# Design review of a minibinder for the UmuC domain of DNA polymerase IV

Target, the UmuC domain of Clostridium acetobutylicum DNA polymerase IV: IFHVDVNSAFLSWTAVEKLKNGEDIDIRKVPSVIGGDEKSRHGVVLAKSTPAKKYGIVTGESLYHARKKCPNILVFPPRFDTYRKASESMMNLLKRFTPHIEKYSIDECFMDVTNDLRGMESVEFASIIKERIKNELGFTVNVGISTNRLLAKMASELNKPDKINTLYKHEIKDKMWPLPVGELFMVG

Starting binder, 90 residues: SADELLLALMGRMMMYAGPDSDDDEVVEAKKAVLQIMARLVLKNPEVVDDDDEPEDEITEEELKKVVAETEEAFKNGDITELFKILKRLR

A model of the two together, with the target as the first chain:
């Protein structure tokens, strides 16, 4: 089972659409956010670019506070039609590799590739898929690999972005057991 | 089934940990989710396809109780309770 999970889907899909429309700036490479309800005073950061992180911008904060931290920040609205189209394009691409696909959400799916490997190693097959998405569709994914949906989804969360991770039963203690370094991460 | 319960729990806990983001706080919260899920998975032989019956196997009632406690702790941001749950699952 593969779990395919798009990295920063809302921002990445917005970036890809803009580049397709002839814009010369990739918003993933500049300080930018996807912001809900920008015209109201209640807008919040839904997603952010990596450069926005340098200004201390966090997901969930108000757009007002985000603009105070970075006055030149680019703010783009959420666009479901963009997300739907990008998700459909990815699903259509993945169907070329196997018919056994279960959509889990707009940016996540499971693939049962058990009978599609043709003797290839599962990591190698996942790498082909991941690179095909990147080259044809312009965004990156994580791929988690295991024997069932739950473990595959857990695997896809291990290291990000643009990664292939395995999580078989014998790997669980090695990869998952240490307590979080930031044990105070929830302290206000 | 147990694997469906655990997949649903993971989905809800990832939601409470935060949106899809590389914020350090969200990343650490999601790592805590994964550590709890790993311990629950190893205590459920149905999910790991283990023919051996481990000594510390969890009953369905205990699993449901731990799922509820874990979800409540994440919802409230109760770090102390999360570590107590992790310690109990060892």
């Amino acid at each position: 089972i593969f779990h395919v999970d798009v990295n920063s889907a809302f921002l990445s899909w917005t970036a890809v659409e803009k580049l397709k429309n002839g814009e010369d700036i990739d918003i993933r490479k500049v300080p930018s956010v996807i912001g809900g309800d920008e015209k109201s005073r209640h807008g919040v950061v839904l997603a952010k670019s990596t450069p926005a992180k340098k200004y201390g911008i966090v997901t969930g904060e108000s757009l007002y506070h985000a603009r105070k931290k970075c006055p030149n920040i680019l703010v783009f609205p959420p666009r479901f039609d963009t997300y739907r189209k990008a998700s459909e394009s990815m699903m259509n691409l993945l169907k070329r590799f196997t018919p056994h696909i279960e959509k889990y959400s707009i940016d996540e799916c499971f693939m049962d590739v058990t009978n599609d490997l043709r003797g290839m190693e599962s990591v190698e097959f996942a790498s082909i898929i991941k690179e095909r998405i990147k080259n044809e569709l312009g965004f990156t994914v994580n791929v988690g690999i295991s024997t069932n949906r739950l473990l595959a989804k857990m695997a896809s969360e291990l290291n990000k972005p643009d990664k292939i991770n395995t999580l078989y039963k014998h790997e669980i203690k090695d990869k998952m057991w240490p307590l979080p370094v930031g044990e105070l991460f929830m302290v206000g | 089934s147990a694997d469906e319960l655990l997949l649903a729990l993971m989905g809800r806990m990832m939601m409470y940990a935060g949106p899809d983001s590389d914020d350090d706080e969200v990343v650490e919260a999601k790592k805590a989710v994964l550590q709890i899920m790993a311990r629950l998975v190893l205590k459920n032989p149905e999910v790991v396809d283990d023919d051996d019956e481990p000594e510390d196997e969890i009953t369905e009632e205990e699993l449901k109780k731990v799922v509820a406690e874990t979800e409540e702790a994440f919802k409230n941001g109760d770090i102390t309770e999360l570590f107590k749950i992790l310690k109990r699952l060892r």

The site centered on a target helix bearing Leu150, Lys153 and Met154, covered by binder Leu6, Leu7 and Met10 from helix 1 and Leu34, Met37 and Val41 from helix 2. Helix 2 also lay along target Met176 and Trp177. To one side, binder Asp22, Asp23 and Asp24 formed salt bridges with target Lys48 or Lys53, while binder helix 4 rested on target Leu179 and nearby nonpolar residues.

None of these binders was made or tested, so all structures and outcomes are predictions. Each trial modified the working design, meaning the best one so far, and was compared with it.

1. Swapping binder Met14 to Tyr, Ala32 to Trp and Leu34 to Arg put the variant far behind the starting design in the prediction. Met14 had rested against target Glu157, Ala32 against target Phe185, and Leu34 against target Met154, Glu157 and Met176. The variant could not be placed reliably. A charge in the largely nonpolar seat of Leu34 may have hurt, as may the added rings.

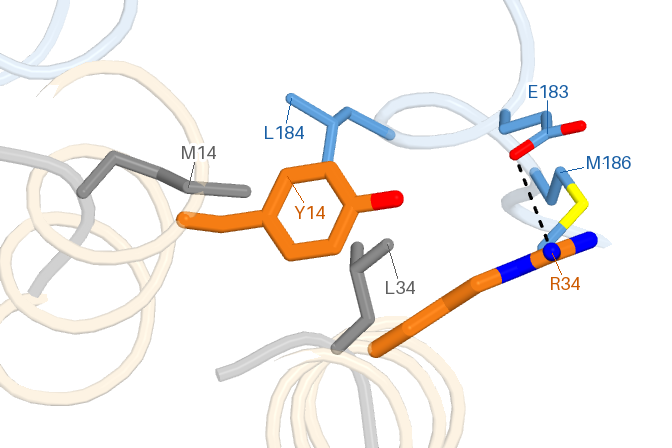
Leu34 to Arg and Met14 to Tyr, with the old binder laid onto the new pose, old side chains in gray, new ones in orange, and target Glu183, Leu184 and Met186 in blue. Throughout, dashed lines are the polar contacts of just the one model drawn; the text follows the consensus of the predictions, so the two can differ.

2. Binder Asp24 to Ile, in helix 2, came out about level in the prediction and was not kept. The salt bridge to target Lys53 disappeared, and isoleucine found no lasting partner. The binder shifted, exchanging several helix 1 contacts, so either the bridge mattered little or the new contacts offset its loss.

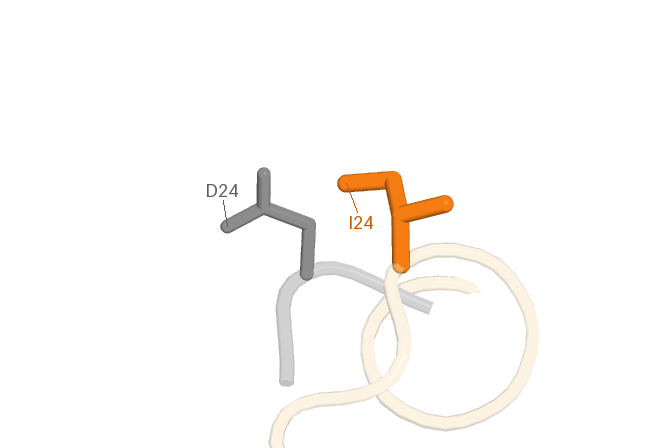
Asp24 to Ile, with the old binder laid onto the new pose and no target residue near enough to draw.

3. With Phe83 to Leu, in helix 4, the binder came out behind in the prediction. The ring had leaned on target Leu179, and the variant gave no dependable pose. Leucine is also nonpolar, so that property alone was apparently not enough here.

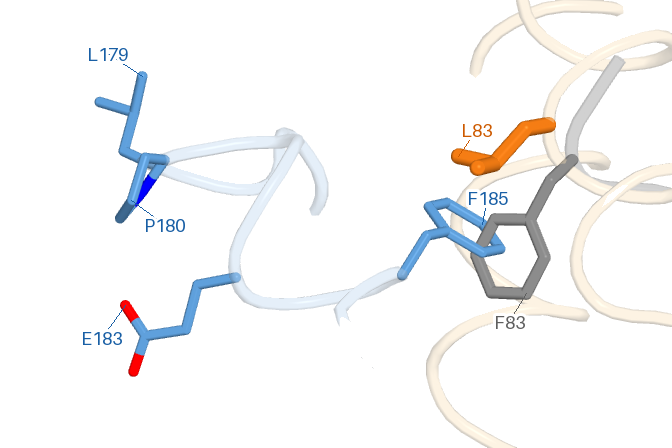
Phe83 to Leu, with target Leu179, Pro180, Glu183 and Phe185.

4. Binder Leu7 to Val, Glu28 to Met and Leu34 to Ile together fell far behind in the prediction. Leu7 had nestled among target Tyr104, Arg149, Leu150 and Lys153, and Leu34 against target Met154, Glu157 and Met176, whereas Glu28 only grazed target Pro180. The new arrangement was uncertain. Valine and isoleucine branch close to the backbone and may have fitted these helical positions less well than leucine, though no swap was isolated.

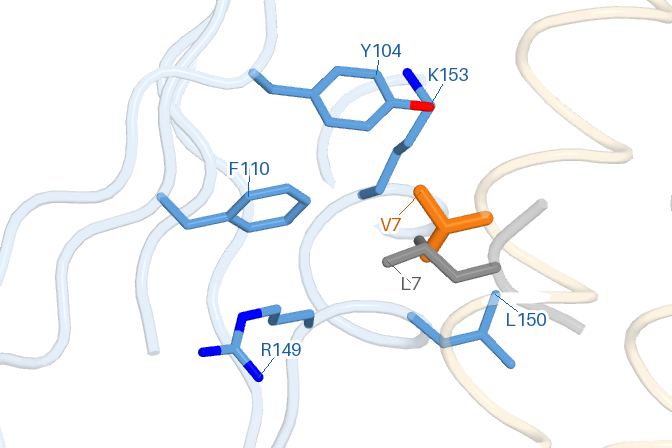
Leu7 to Val, with target Tyr104, Phe110, Arg149, Leu150 and Lys153.

5. Binder Asp3 to Glu and Phe83 to Lys came out ahead in the prediction, and both entered the working design. Glu3, in helix 1, reached target Leu150, where the shorter aspartate had lacked a stable contact. Lys83 traded packing against target Leu179 for a salt bridge with target Glu183, a pairing leucine could not offer. Either swap could explain the gain, which came with a shifted pose and some lost packing, including that of binder Ala32 on target Phe185.

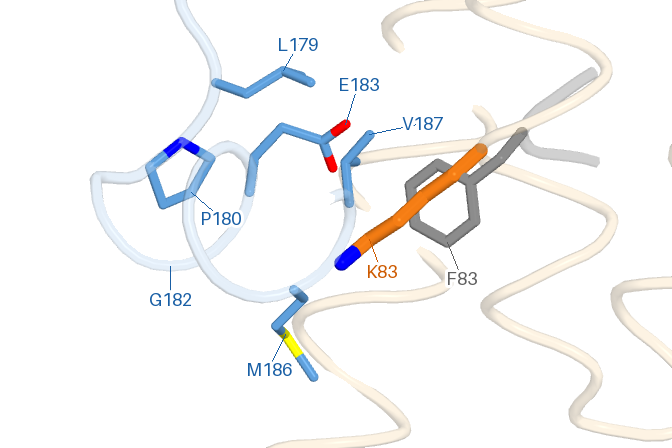
Phe83 to Lys, with target residues including Leu179, Pro180 and Glu183.

6. Changing binder Glu3 to Tyr, Glu28 to Met and Arg39 to Val left the prediction about even, and the working design stood. Tyr3 touched target Asn148 as well as Leu150, and Met28 removed a negative charge near target Glu183. Val39 still met target Trp177 but lost arginine's hydrogen bonds to the backbone of target Met176 and Trp177. Gains and losses may have canceled.

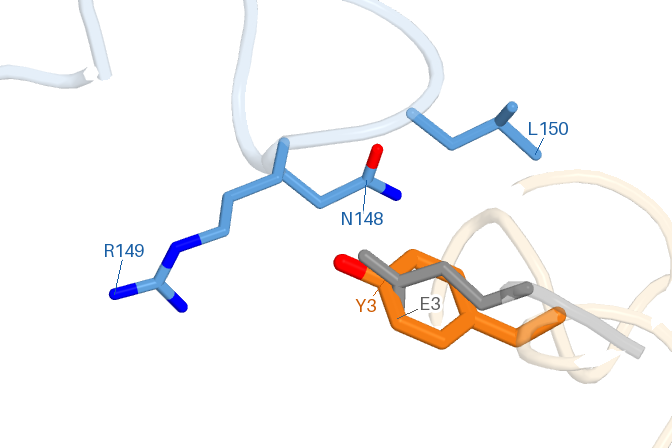
Glu3 to Tyr, with target Asn148, Arg149 and Leu150.

7. After Gln35 to Phe and Ala38 to Ile, both in helix 2, the binder came out far behind in the prediction. Gln35 had hydrogen-bonded to the backbone of target Pro178, and Ala38 had sat against target Met176. No trustworthy pose emerged. Phenylalanine cannot make that bond, and either larger side chain may have crowded the helix away from the target.

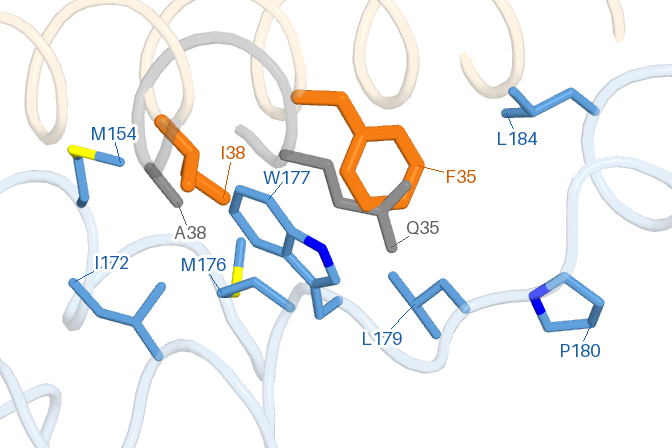
Ala38 to Ile and Gln35 to Phe, with target residues including Met154, Met176, Trp177 and Leu179.

8. Binder Ala8 to Gly and Val47 to Phe made little difference to the prediction and were set aside. Position 8, in helix 1, went from no stable contact to brushing target Tyr104. In the loop after helix 2, Phe47 lay against target Asn148 and Leu150, replacing valine's backbone hydrogen bond to that asparagine. The extra packing brought no clear benefit, perhaps because glycine tends to loosen a helix.

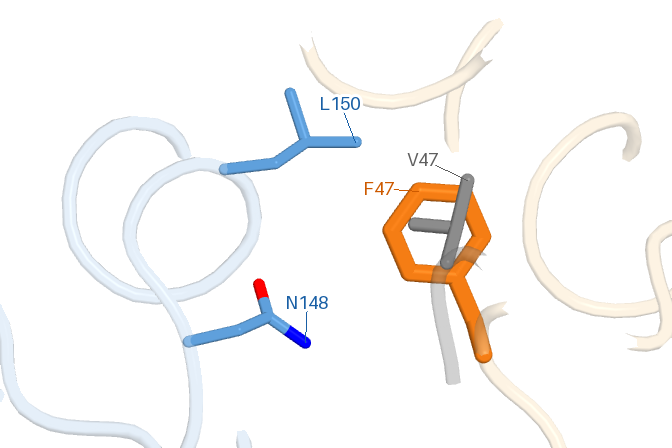
Val47 to Phe, with target Asn148 and Leu150.

9. The binder swaps Asp20 to Ile, Asp22 to Trp and Arg39 to Met came out behind in the prediction. The two loop aspartates had made little contact in the working design. In a shifted pose, Ile20 skimmed target Thr59 and Gly60, while Trp22 pressed against that threonine and shared a backbone hydrogen bond with it. Met39 stayed on target Trp177 without arginine's hydrogen bonds, and binder Leu34 came off target Met154. The new loop contacts may have come at the expense of central packing.

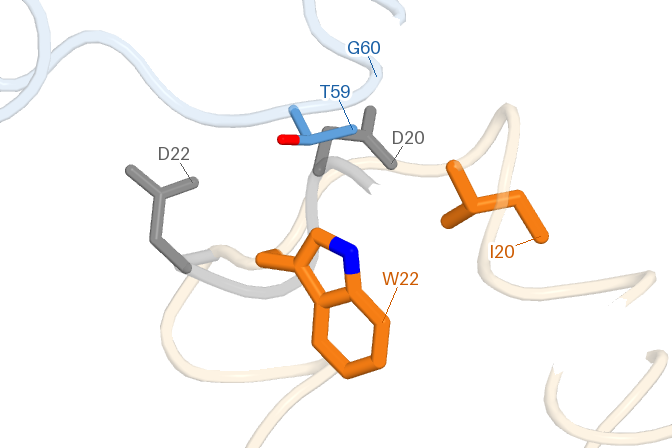
Asp20 to Ile and Asp22 to Trp near target Thr59 and Gly60, with the old binder laid onto the new pose.

10. A single swap in binder helix 1, Met14 to Arg, came out ahead in the prediction and was carried forward. Methionine had scarcely reached target Glu157, whereas arginine formed salt bridges with target Asp5, Asp107 and Glu108. Its long side chain ends in a broad, positively charged group well suited to clustered carboxylates. That attraction seemingly outweighed repulsion from nearby target Lys153.

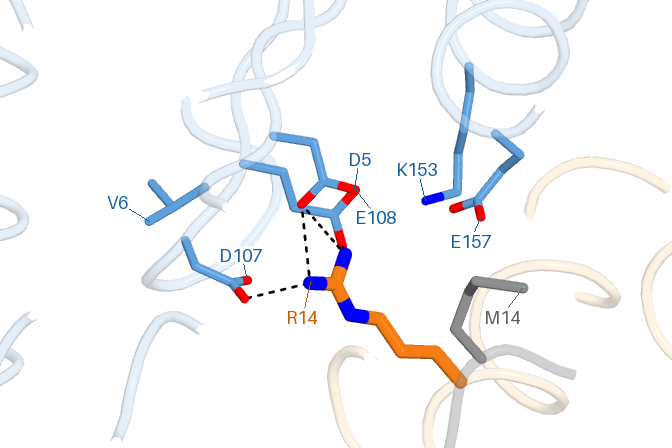
Met14 to Arg, with target residues including Asp5, Asp107, Glu108 and Lys153.

11. With binder Val48 to Ala and Arg90 to Gln, the prediction hardly moved, and neither was retained. Alanine preserved valine's contact with target Lys169, suggesting that this loop position needed little bulk. At the binder's end, Arg90 had had no regular partner, and Gln90 only brushed target Trp177.

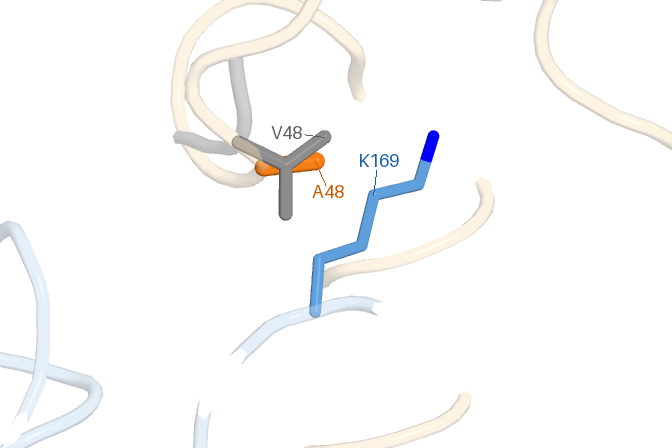
Val48 to Ala, with target Lys169.

12. Binder Ala8 to Gly, Arg39 to Lys and Val47 to Phe finished roughly level in the prediction, leaving the working design unchanged. Position 8 stayed clear of the target, and Lys39 lay on target Trp177 as arginine had. Phe47 covered target Leu150, and its backbone hydrogen bond moved from target Asn148 to Lys169. Losses elsewhere, including the bridge from binder Arg14 to target Asp5, may have balanced the added packing.

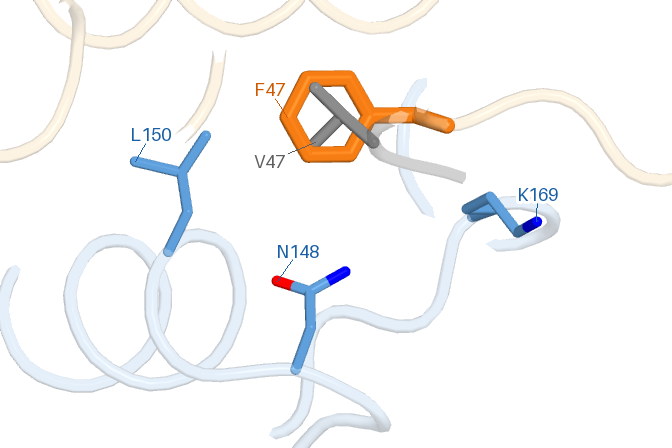
Val47 to Phe, with target Asn148, Leu150 and Lys169.

13. Swapping binder Asp20 to Arg and Asp22 to Gly produced a near tie in the prediction, and both were dropped. Position 20 exchanged hydrogen bonds to the backbone of target Ser8 and Ala9 for one from its own backbone to target Thr59. Gly22 gave up salt bridges to target Lys48 and Lys53. The contacts did not clearly explain why this cost so little.

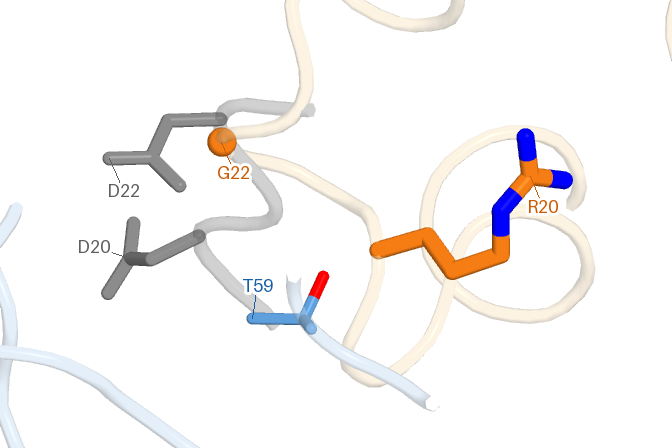
Asp20 to Arg and Asp22 to Gly near target Thr59, with the old binder laid onto the new pose.

14. Binder Met37 to Leu, Val47 to Phe and Val48 to Ala came out ahead in the prediction, and all three joined the working design. Leu37 kept methionine's contact with target Met154. Phe47 again covered target Leu150 and moved its backbone bond from target Asn148 to Lys169, which Ala48 now only grazed. Binder Val41 and Leu42 gained packing on target Ile172 and Lys169, respectively, so the end of helix 2 may have seated better. Only Leu37 was new, but the other two swaps had previously come with different partners, so the credit belonged to the set.

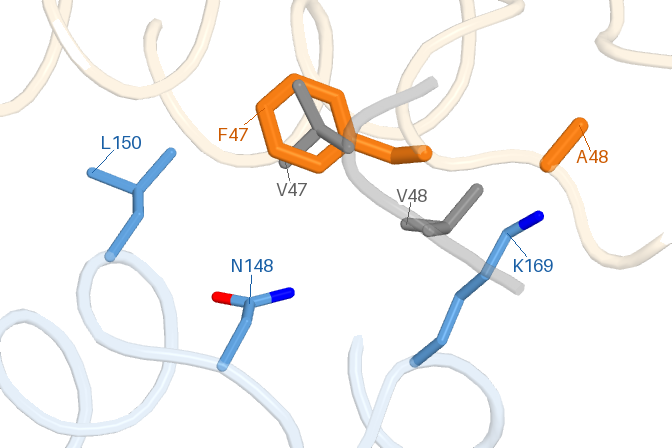
Val47 to Phe and Val48 to Ala, with target Asn148, Leu150 and Lys169.

15. Combining Gln35 to Asn, Lys83 to Ile and Arg90 to Gln left the binder far behind in the prediction. Gln35 had lain against target Met176 and hydrogen-bonded to its backbone, Lys83 no longer had a steady partner, and Arg90 just reached target Trp177. The variant's placement was unreliable. Asparagine may have been too short to keep the bond, although the result with Leu83 made Ile83 a suspect too.

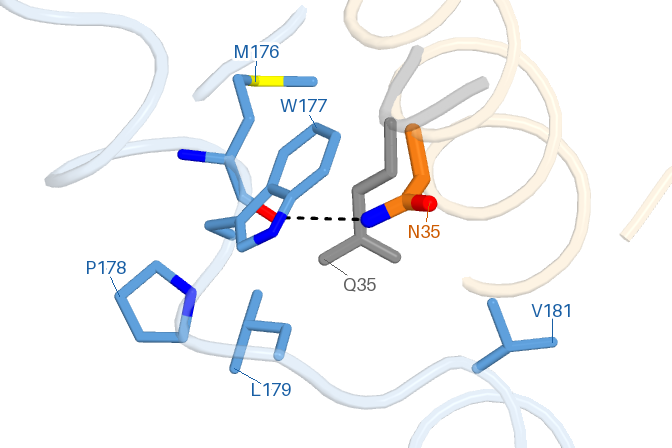
Gln35 to Asn, with target Met176, Trp177, Pro178, Leu179 and Val181.

The best design overall came from trial 14 and carried Asp3 to Glu, Met14 to Arg, Met37 to Leu, Val47 to Phe, Val48 to Ala and Phe83 to Lys. It came out far ahead of the start in the prediction, with moderate confidence in its modeled interface.

Final binder: SAEELLLALMGRMRMYAGPDSDDDEVVEAKKAVLQILARLVLKNPEFADDDDEPEDEITEEELKKVVAETEEAFKNGDITELKKILKRLR

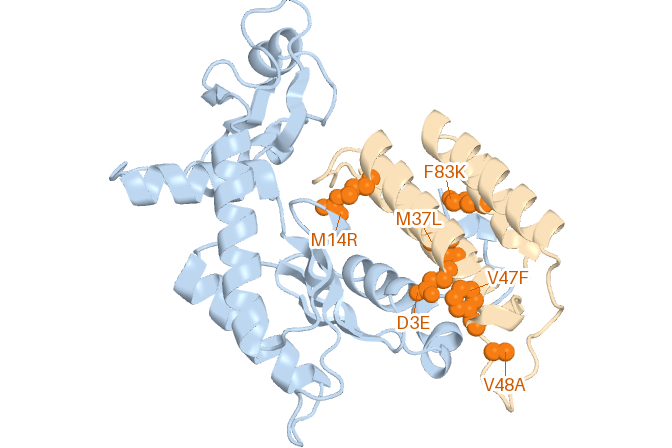
The whole final complex, with the target in pale blue, the binder in pale orange and side chains that differ from the start as orange spheres.

The predictions favored a nonpolar binder face, built from Leu6, Leu7, Met10, Leu34 and Leu37, over target Leu150, Lys153 and Met154. Binder Ala38, Val41 and Leu42 extended it across target Ile172, Met176 and Trp177, with binder Gln35 bonding to the target backbone. The clearest single preference was for arginine at binder position 14, facing target Asp5, Asp107 and Glu108. Binder Glu3 with Lys83, and Leu37 with Phe47 and Ala48, were favored only as groups. The acids at binder positions 20, 22 and 24 tolerated some replacements, despite their polar contacts.

The predictions disfavored leucine at binder position 83. They also went against combinations that replaced binder Leu7 or Leu34, changed Gln35, enlarged Ala38, or put bulky nonpolar residues at positions 20 and 22. Those changes are best avoided, though their separate costs remained unresolved.